Q: The target is L-2,4-diaminobutyric acid acetyltransferase from Actinomycetes, and the binder is a nanobody.

Target sequence: MNDPRTPLATLRTPRPADAPAVWRLVRDSDILDTNSLYYYHLWFRDFAATSVVAETDDGQVIGFVTAYIRPSRPDTLMAWQSAVDPAHRAPGLATRMMHELADRAAGLGATCVETTVNPGNRAVALMLRRFAHERGLDVHTEVLFTAEDFAGDEGHEAHPPEVLYRMTPAVPAPVPAASDSASASASDSASAPAPAVAAHAR

Starting nanobody: EVQLVESGGGVVQPGRSLRLSCAASGFTLSNYDMHWVRQAPGKGLEWIGNIDVEEFTKYNPSLKSLVTISRDDSTNTLYLQMNSLRAEDTAIYYCARYDLRAYGLVYWGKGTLVTVSS

Predicted structure:
């Protein structure tokens, strides 16, 4: 729902020239990890097709999501970093960007969506669950990195854990046996099969 | 070593309530998406629901008003509260941990049997 006082945003693929505007959005944020401008120049050269910017009618970049198809799991889009300009917060803009990326990812064969969230960010957690519901995806979570995983980082103090949100198709399918030795050794052969999980697109 | 041990099963009369427990060891339960699943005699697995890292719950629509999943992080224990039990709720009840690497539920308990009979 657009506030009449907020400009309508158009979603598009980023161009290399968008890097300074995105870099400024991150720099001016209180909560995002900053990256060099060089990082965004490379990102928009190499991963533009799986990323999105939100642009006003007058060409101002007011939001973005940097994302990529995971090389080790090519059925999965990882939404890595995102922001919306606080002065242009429109209800549903973040959700619109996620849907745009999910549509593109599906066209590339990726039906799973992942992202990380710091614990206690309930607004993002609810947005992701709404997004998943709208797309028929199940939400799975796990602490991917603990606070200890950031120990020794310069300026490490107060770096929160990163919770992975993995959103997978809800369509039931037999779960393939895990190839991880720890998972396989924990499996009980006494007729306790895994519940149906949504099949990945093929 | 990851272990899950269910308890609290037994024979109960229809209409009663029952709470099952799942004691976890070898991992911090609150860091994982935890599930309850059941298998009635002669039937396939039926997913009951889950509680995620941030304590959001989701339930099988057919069971939503009858079950509640919770956890106690201080005791590393997962719970399944079941109300208004019916004969069709007779099953082996399992807790399971979602594992990111496996894209599924790979760590399972041995189950606890619930028999609903008059």
């Amino acid at each position: 729902m657009n506030d009449p006082r907020t400009p309508l945003a158009t979603l598009r693929t980023p161009r290399p020239a968008d890097a300074p505007a995105v870099w400024r959005l991150v720099r001016d944020s209180d909560i995002l990890d900053t990256n060099s401008l060089y990082y965004y120049h490379l990102w928009f050269r190499d991963f533009a097709a799986t990323s999105v910017v939100a642009e006003t009618d007058d060409g101002q970049v007011i939001g973005f999501v940097t994302a990529y198809i995971r090389p080790s799991r090519p059925d999965t889009l990882m939404a890595w970093q995102s922001a919306v300009d606080p002065a242009h917060r429109a209800p549903g803009l973040a959700t619109r960007m996620m849907h745009e990326l999910a549509d593109r990812a599906a066209g590339l064969g990726a039906t799973c969506v992942e992202t990380t969230v710091n614990p206690g960010n309930r607004a993002v957690a609810l947005m992701l669950r709404r997004f998943a519901h709208e797309r028929g995806l199940d939400v799975h979570t796990e602490v991917l990195f603990t606070a200890e995983d950031f120990a020794g980082d310069e300026g490490h103090e107060a770096h929160p854990p990163e919770v992975l949100y993995r959103m997978t198709p809800a369509v039931p399918a037999p779960v393939p046996a895990a190839s991880d030795s720890a998972s396989a050794s924990a499996s009980d052969s006494a007729s306790a099969p895994a519940p149906a999980v949504a099949a990945h697109a093929r | 070593e990851v272990q899950l041990v269910e308890s609290g099963g037994g024979v109960v009369q229809p209409g009663r309530s029952l709470r099952l427990s799942c004691a976890a060891s070898g991992f911090t339960l609150s860091n994982y998406d935890m599930h309850w699943v059941r298998q009635a005699p002669g039937k396939g697995l039926e997913w009951i629901g889950n509680i995620d890292v941030e304590e959001f719950t989701k339930y099988n629509p057919s069971l939503k008003s009858l079950v509640t999943i919770s956890r106690d992080d201080s005791t590393n224990t997962l719970y399944l509260q079941m109300n208004s039990l019916r004969a069709e709720d007779t099953a082996i009840y399992y807790c399971a941990r979602y594992d990111l690497r496996a894209y599924g539920l790979v760590y399972w308990g041995k189950g606890t049997l619930v028999t609903v009979s008059s």

Where do the two meet?

A: The site centres on the target's strand residues H140 to V143 and V163 to R166, flanked by a helix carrying R122 to R129 and a loop carrying R73. Numbering runs sequentially along each chain and follows no antibody scheme. The structures and binding effects here may be plausible, but all are computed, and none is measured.

Q: What does D33E/H35T/R101K do to the starting design?

A: This mutant ranks higher and becomes the running best. In CDR1, E33 keeps the hydrogen bond that D33 makes to target H140, but the pose shifts and the backbone pairing with target T141 goes. Binder H35 only grazes H140, T35 has no lasting contact, and neither does R101 or K101 in CDR3. With the mutations arriving together, none can take the credit alone.

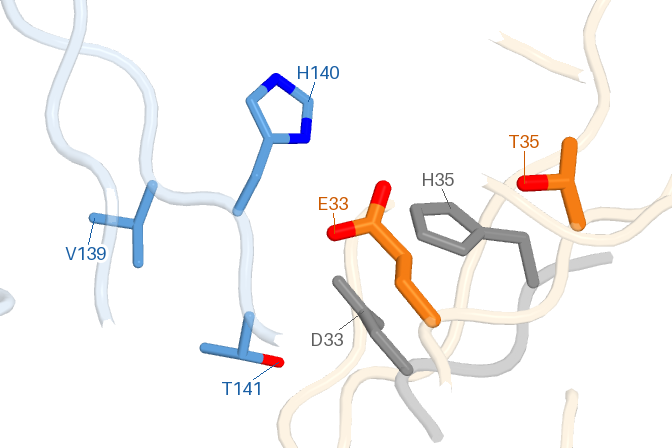
D33E and H35T near target V139, H140 and T141, with old side chains gray, new ones orange and target residues blue. Dashes in these pictures mark polar contacts in a single prediction; the text counts only contacts that most of the models share.

Q: With those carried forward, what about E54N in CDR2?

A: It is predicted to be harmless, and the running best stays. E54 lightly brushes target P119, G120, R122, V163 and Y165. N54 hydrogen-bonds to Y165, bonds through its backbone to R122 and rests against target A125, while binder D52 settles against target R129. A negative charge seems dispensable here.

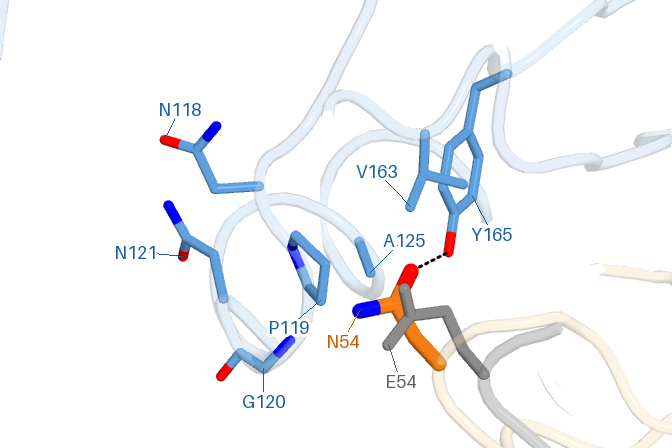
E54N among target P119, G120, A125, V163 and Y165.

Q: And E54D?

A: That ranks far lower, and no reliable pose emerges. Aspartate keeps the charge on a shorter side chain, yet asparagine is equally short and is tolerated. Perhaps a charge held closer to the backbone is poorly accommodated, though the light contacts of E54 cannot settle that.

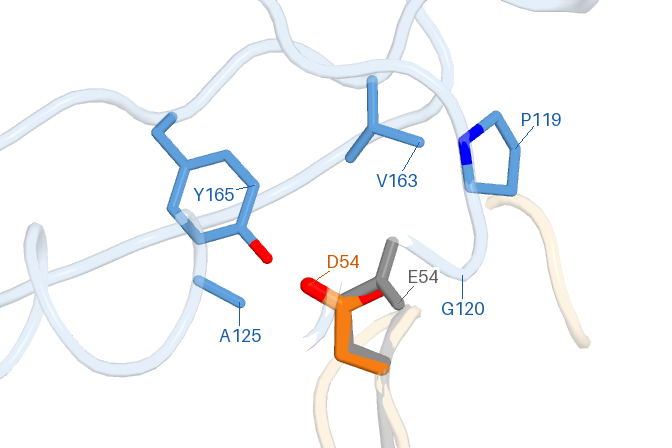
E54D laid onto the earlier design's pose, near target P119, G120 and Y165.

Q: How does Y98H in CDR3 fare?

A: It ranks about level and is not kept. Y98 lies against target H140, whereas H98 meets target A198 in a shifted pose. Binder K101 gains contact with target E142 and L144, but binder D99 nears the like-charged E142, and binder Y103 loses its hydrogen bond to target R73. The gains and losses may cancel.

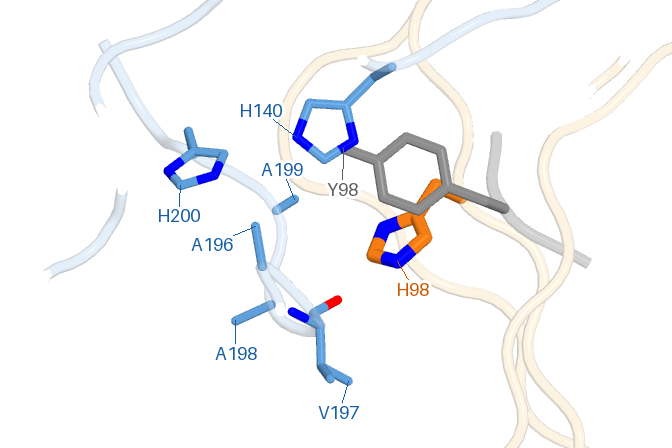
Y98H with target H140 and A196 to H200.

Q: What happens with E33S?

A: It is predicted to destabilize the complex greatly. Serine forms hydrogen bonds to target T141 in place of the glutamate's bond to target H140. This suggests that reaching H140 matters more than adding bonds to its neighbour.

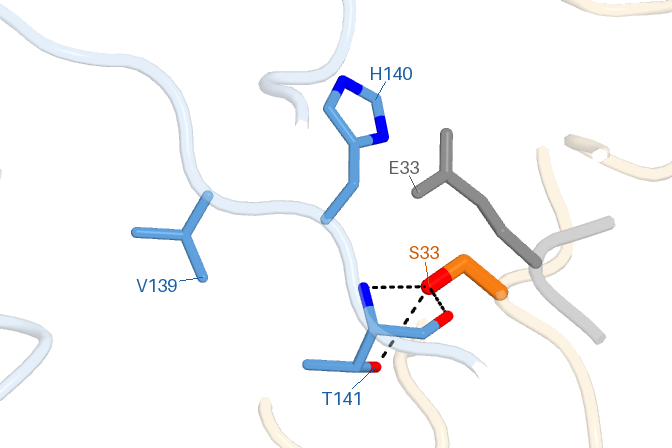
E33S beside target V139, H140 and T141.

Q: And a larger residue there, E33Y?

A: This mutant also ranks far lower, and it cannot be placed on the target with confidence. Tyrosine has length, but its bulky neutral ring is probably a poor substitute for a flexible carboxylate next to target H140.

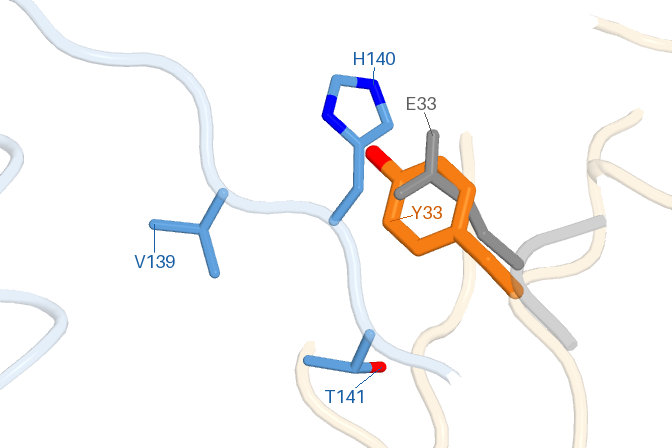
E33Y beside target V139, H140 and T141.

Q: What about E33T/Y98I/Y103R?

A: The combination is predicted to be very harmful. T33 bonds to target T141 instead of H140, and I98 gives up the ring's contact with H140, only skimming target E142. R103 replaces a hydrogen bond to target R73 with a like charge beside it. Binder L100 also loses its backbone bond to target R166, although binder K101 gains a salt bridge to E142. Any of these mutations could contribute to the drop.

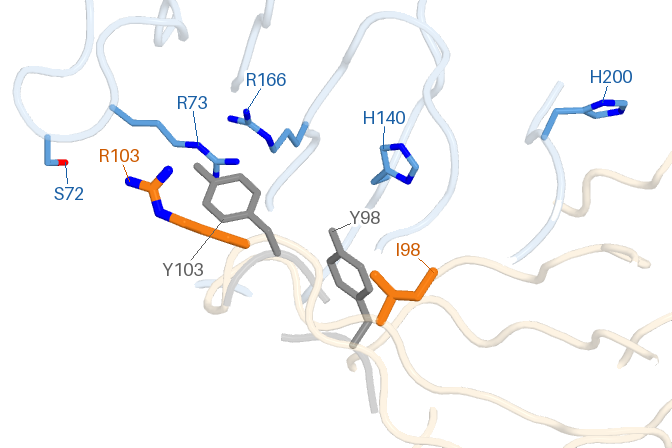
Y103R and Y98I with target R73, H140 and R166.

Q: How does Y98V do by itself?

A: It ranks far below the running best, with no dependable pose. A short, branched valine presumably cannot cover target H140 as tyrosine does. Since histidine is tolerated even without that contact, a flat, polar ring may be what this position needs.

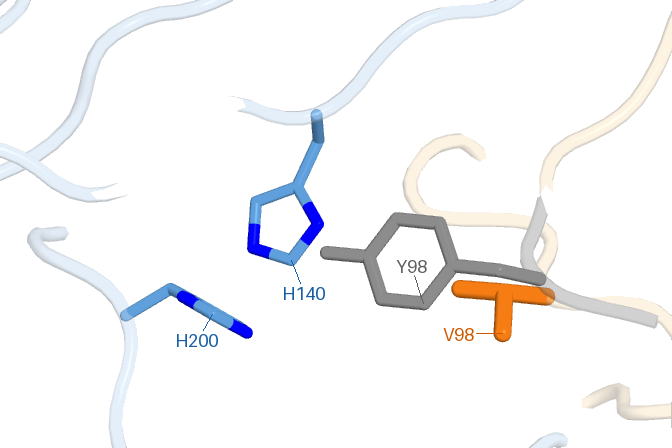
Y98V laid onto the earlier design's pose, near target H140 and H200.

Q: Back in CDR2, what does E54R do?

A: Strong destabilization is predicted, and the binding pose is uncertain. A long, positive side chain replaces glutamate near target R122 and R129, so repulsion or crowding is a reasonable guess.

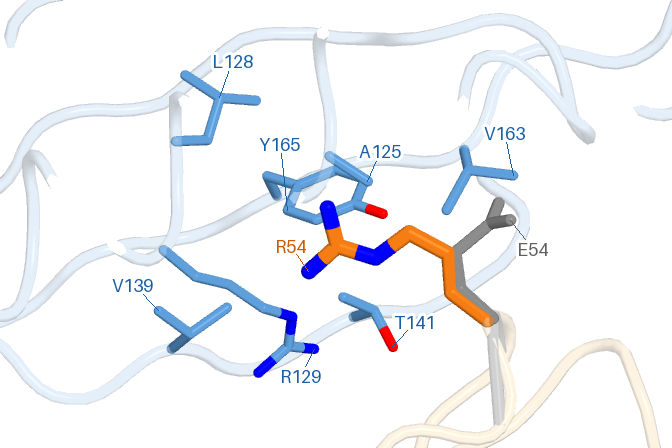
E54R laid onto the earlier design's pose, near target A125, R129 and Y165.

Q: And V106Y in CDR3?

A: It ranks much lower and yields no trustworthy pose. V106 has no regular contact with the target, so the contacts do not explain this. The large ring might disturb the shape of CDR3.

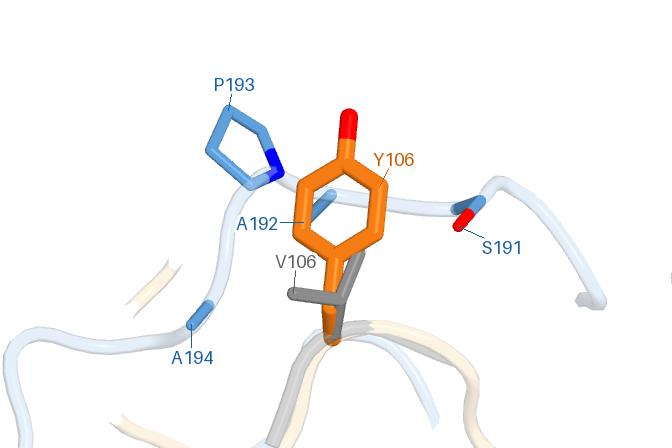
V106Y laid onto the earlier design's pose, near target S191 to A194.

Q: What about the neighbouring mutation, L105T?

A: It is predicted to be harmful. L105 just brushes target P176 and P195, and T105 holds no contact. As the pose shifts, binder Y98 leaves target H140, binder Y103 loses its bond to target R73, and binder D99 approaches the negative target E142. New contacts from binder L45 and K101 apparently do not make up for these indirect costs.

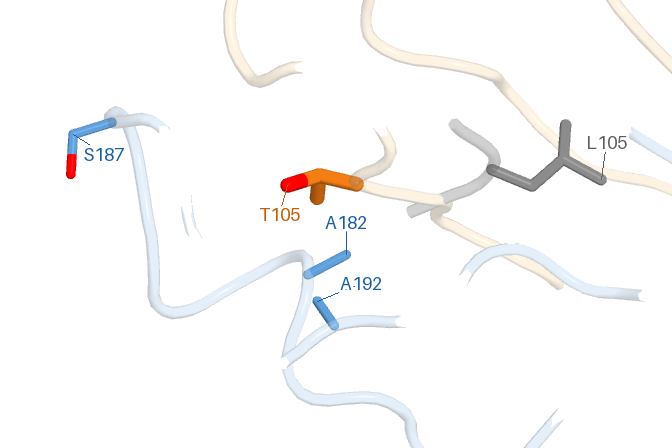
L105T with the old binder laid onto the new pose, near target A182, S187 and A192.

Q: How does N31Y/E33S/F56I compare?

A: It ranks far lower, without a convincing pose. In the running best, N31 pairs its backbone with target V143, E33 bonds to target H140, and F56 lies across the target helix at R122, A125, L126 and R129. E33S is very harmful alone in the predictions, so this mutant says little about the other two mutations.

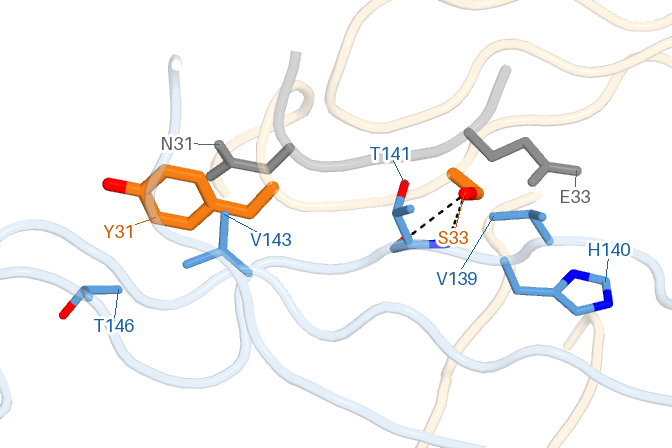
N31Y and E33S with target H140, T141 and V143.

Q: What does T35H, restoring the starting residue, do?

A: It is predicted to stabilize the complex, and the running best is now D33E/R101K. Neither residue at position 35 touches the target consistently, but the pose shifts and binder E54 gains a hydrogen bond to the backbone of target G120. Histidine may act indirectly, by supporting the binding loops.

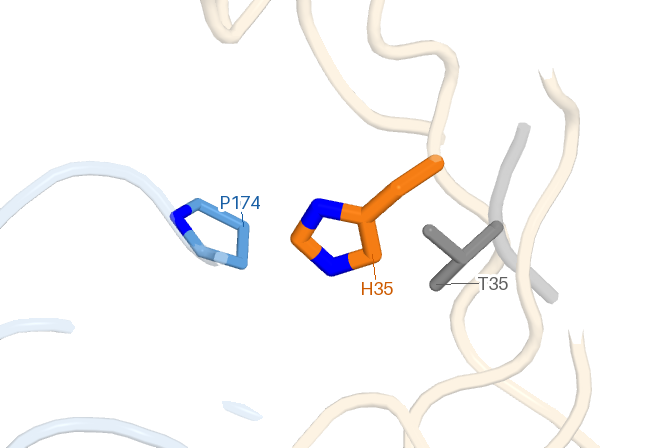
T35H with target P174.

Q: On that background, what about Y103G?

A: The mutant ranks higher and takes over as the running best. Y103 rests against target R73 and R166 and hydrogen-bonds to both, all of which glycine gives up. In the shifted pose, binder Y98 gains a hydrogen bond to target H140, and binder E54 packs against target Y165. The backbone of binder L100 switches its bonding from target E142 and R166 to R73. Removing the ring may let CDR3 settle more favorably.

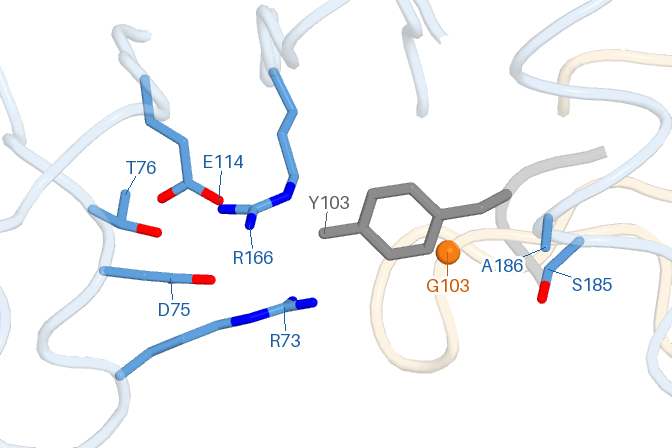
Y103G with target R73, D75, T76 and R166.

Q: With G103 in place, how does E33S/K101Y/L105T do?

A: It is predicted to be very harmful. S33 merely grazes target T141, where E33 bonds to both H140 and the T141 backbone. Y101 meets target L144 but loses the backbone bond from K101 to target R73, and position 105 stays out of steady contact. Binder Y98 also comes away from H140, and binder L100 trades R73 for target E142. Losing the hold on H140 is a plausible cause, consistent with E33S alone.

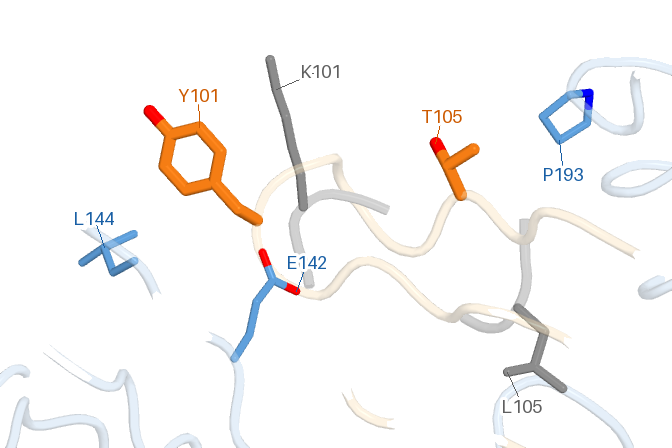
L105T and K101Y with the old binder laid onto the new pose, near target E142, L144 and P193.

Q: And V53A in CDR2?

A: Its rank is about the same, so the running best keeps valine. Alanine preserves the backbone bond to target T141 and the packing against T141 and E142. It loses target V163, which binder E54 now contacts, perhaps making up the difference.

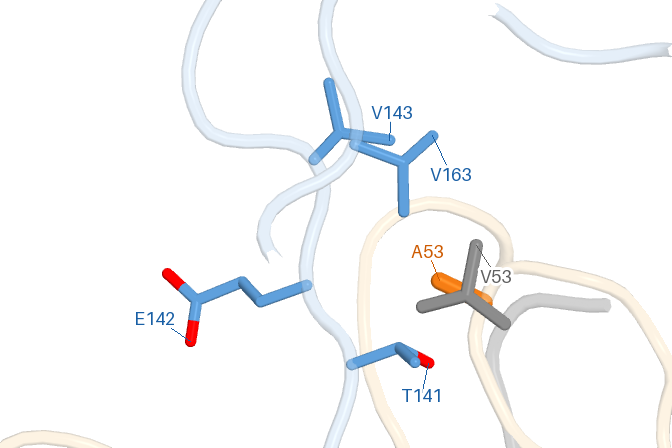
V53A with target T141, E142, V143 and V163.

Q: Which design is best overall?

A: D33E/R101K/Y103G, which ranks far higher than the start. Confidence in its predicted interface is moderate.

Its sequence: EVQLVESGGGVVQPGRSLRLSCAASGFTLSNYEMHWVRQAPGKGLEWIGNIDVEEFTKYNPSLKSLVTISRDDSTNTLYLQMNSLRAEDTAIYYCARYDLKAGGLVYWGKGTLVTVSS

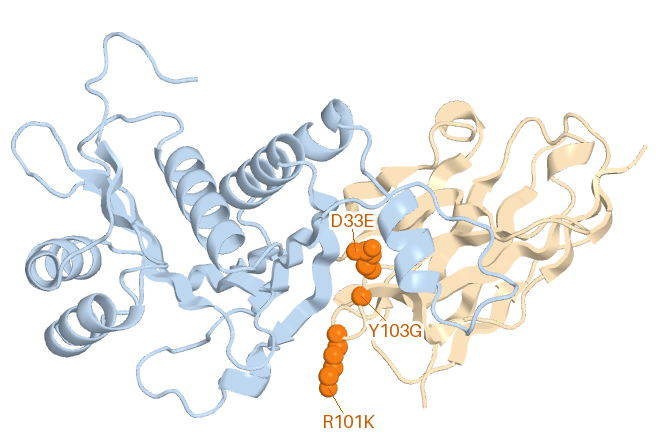
The whole final complex, with the target pale blue, the binder pale orange and side chains that differ from the start as orange spheres.

Q: What does this target want from a binder?

A: The predictions favor holding target H140 with both a glutamate at binder position 33 and a ring at 98, where tyrosine is kept and histidine is tolerated. Along the same target strand, binder N31 and V53 make backbone hydrogen bonds, and alanine serves about as well at 53. Binder L100 packs across target H140, E142, L164 and R166. At the helix, binder F56 supplies an aromatic face and D52 a salt bridge to target R129, though no mutant isolates the roles of N31, D52, F56 or L100.

They also favor glutamate or asparagine at binder position 54, near target Y165, along with histidine over threonine at 35 and glycine over tyrosine at 103. They disfavor serine or tyrosine at 33, aspartate or arginine at 54, valine at 98, threonine at 105 and tyrosine at 106. Positions with little direct contact therefore deserve care too, probably because they shape how the loops meet the target.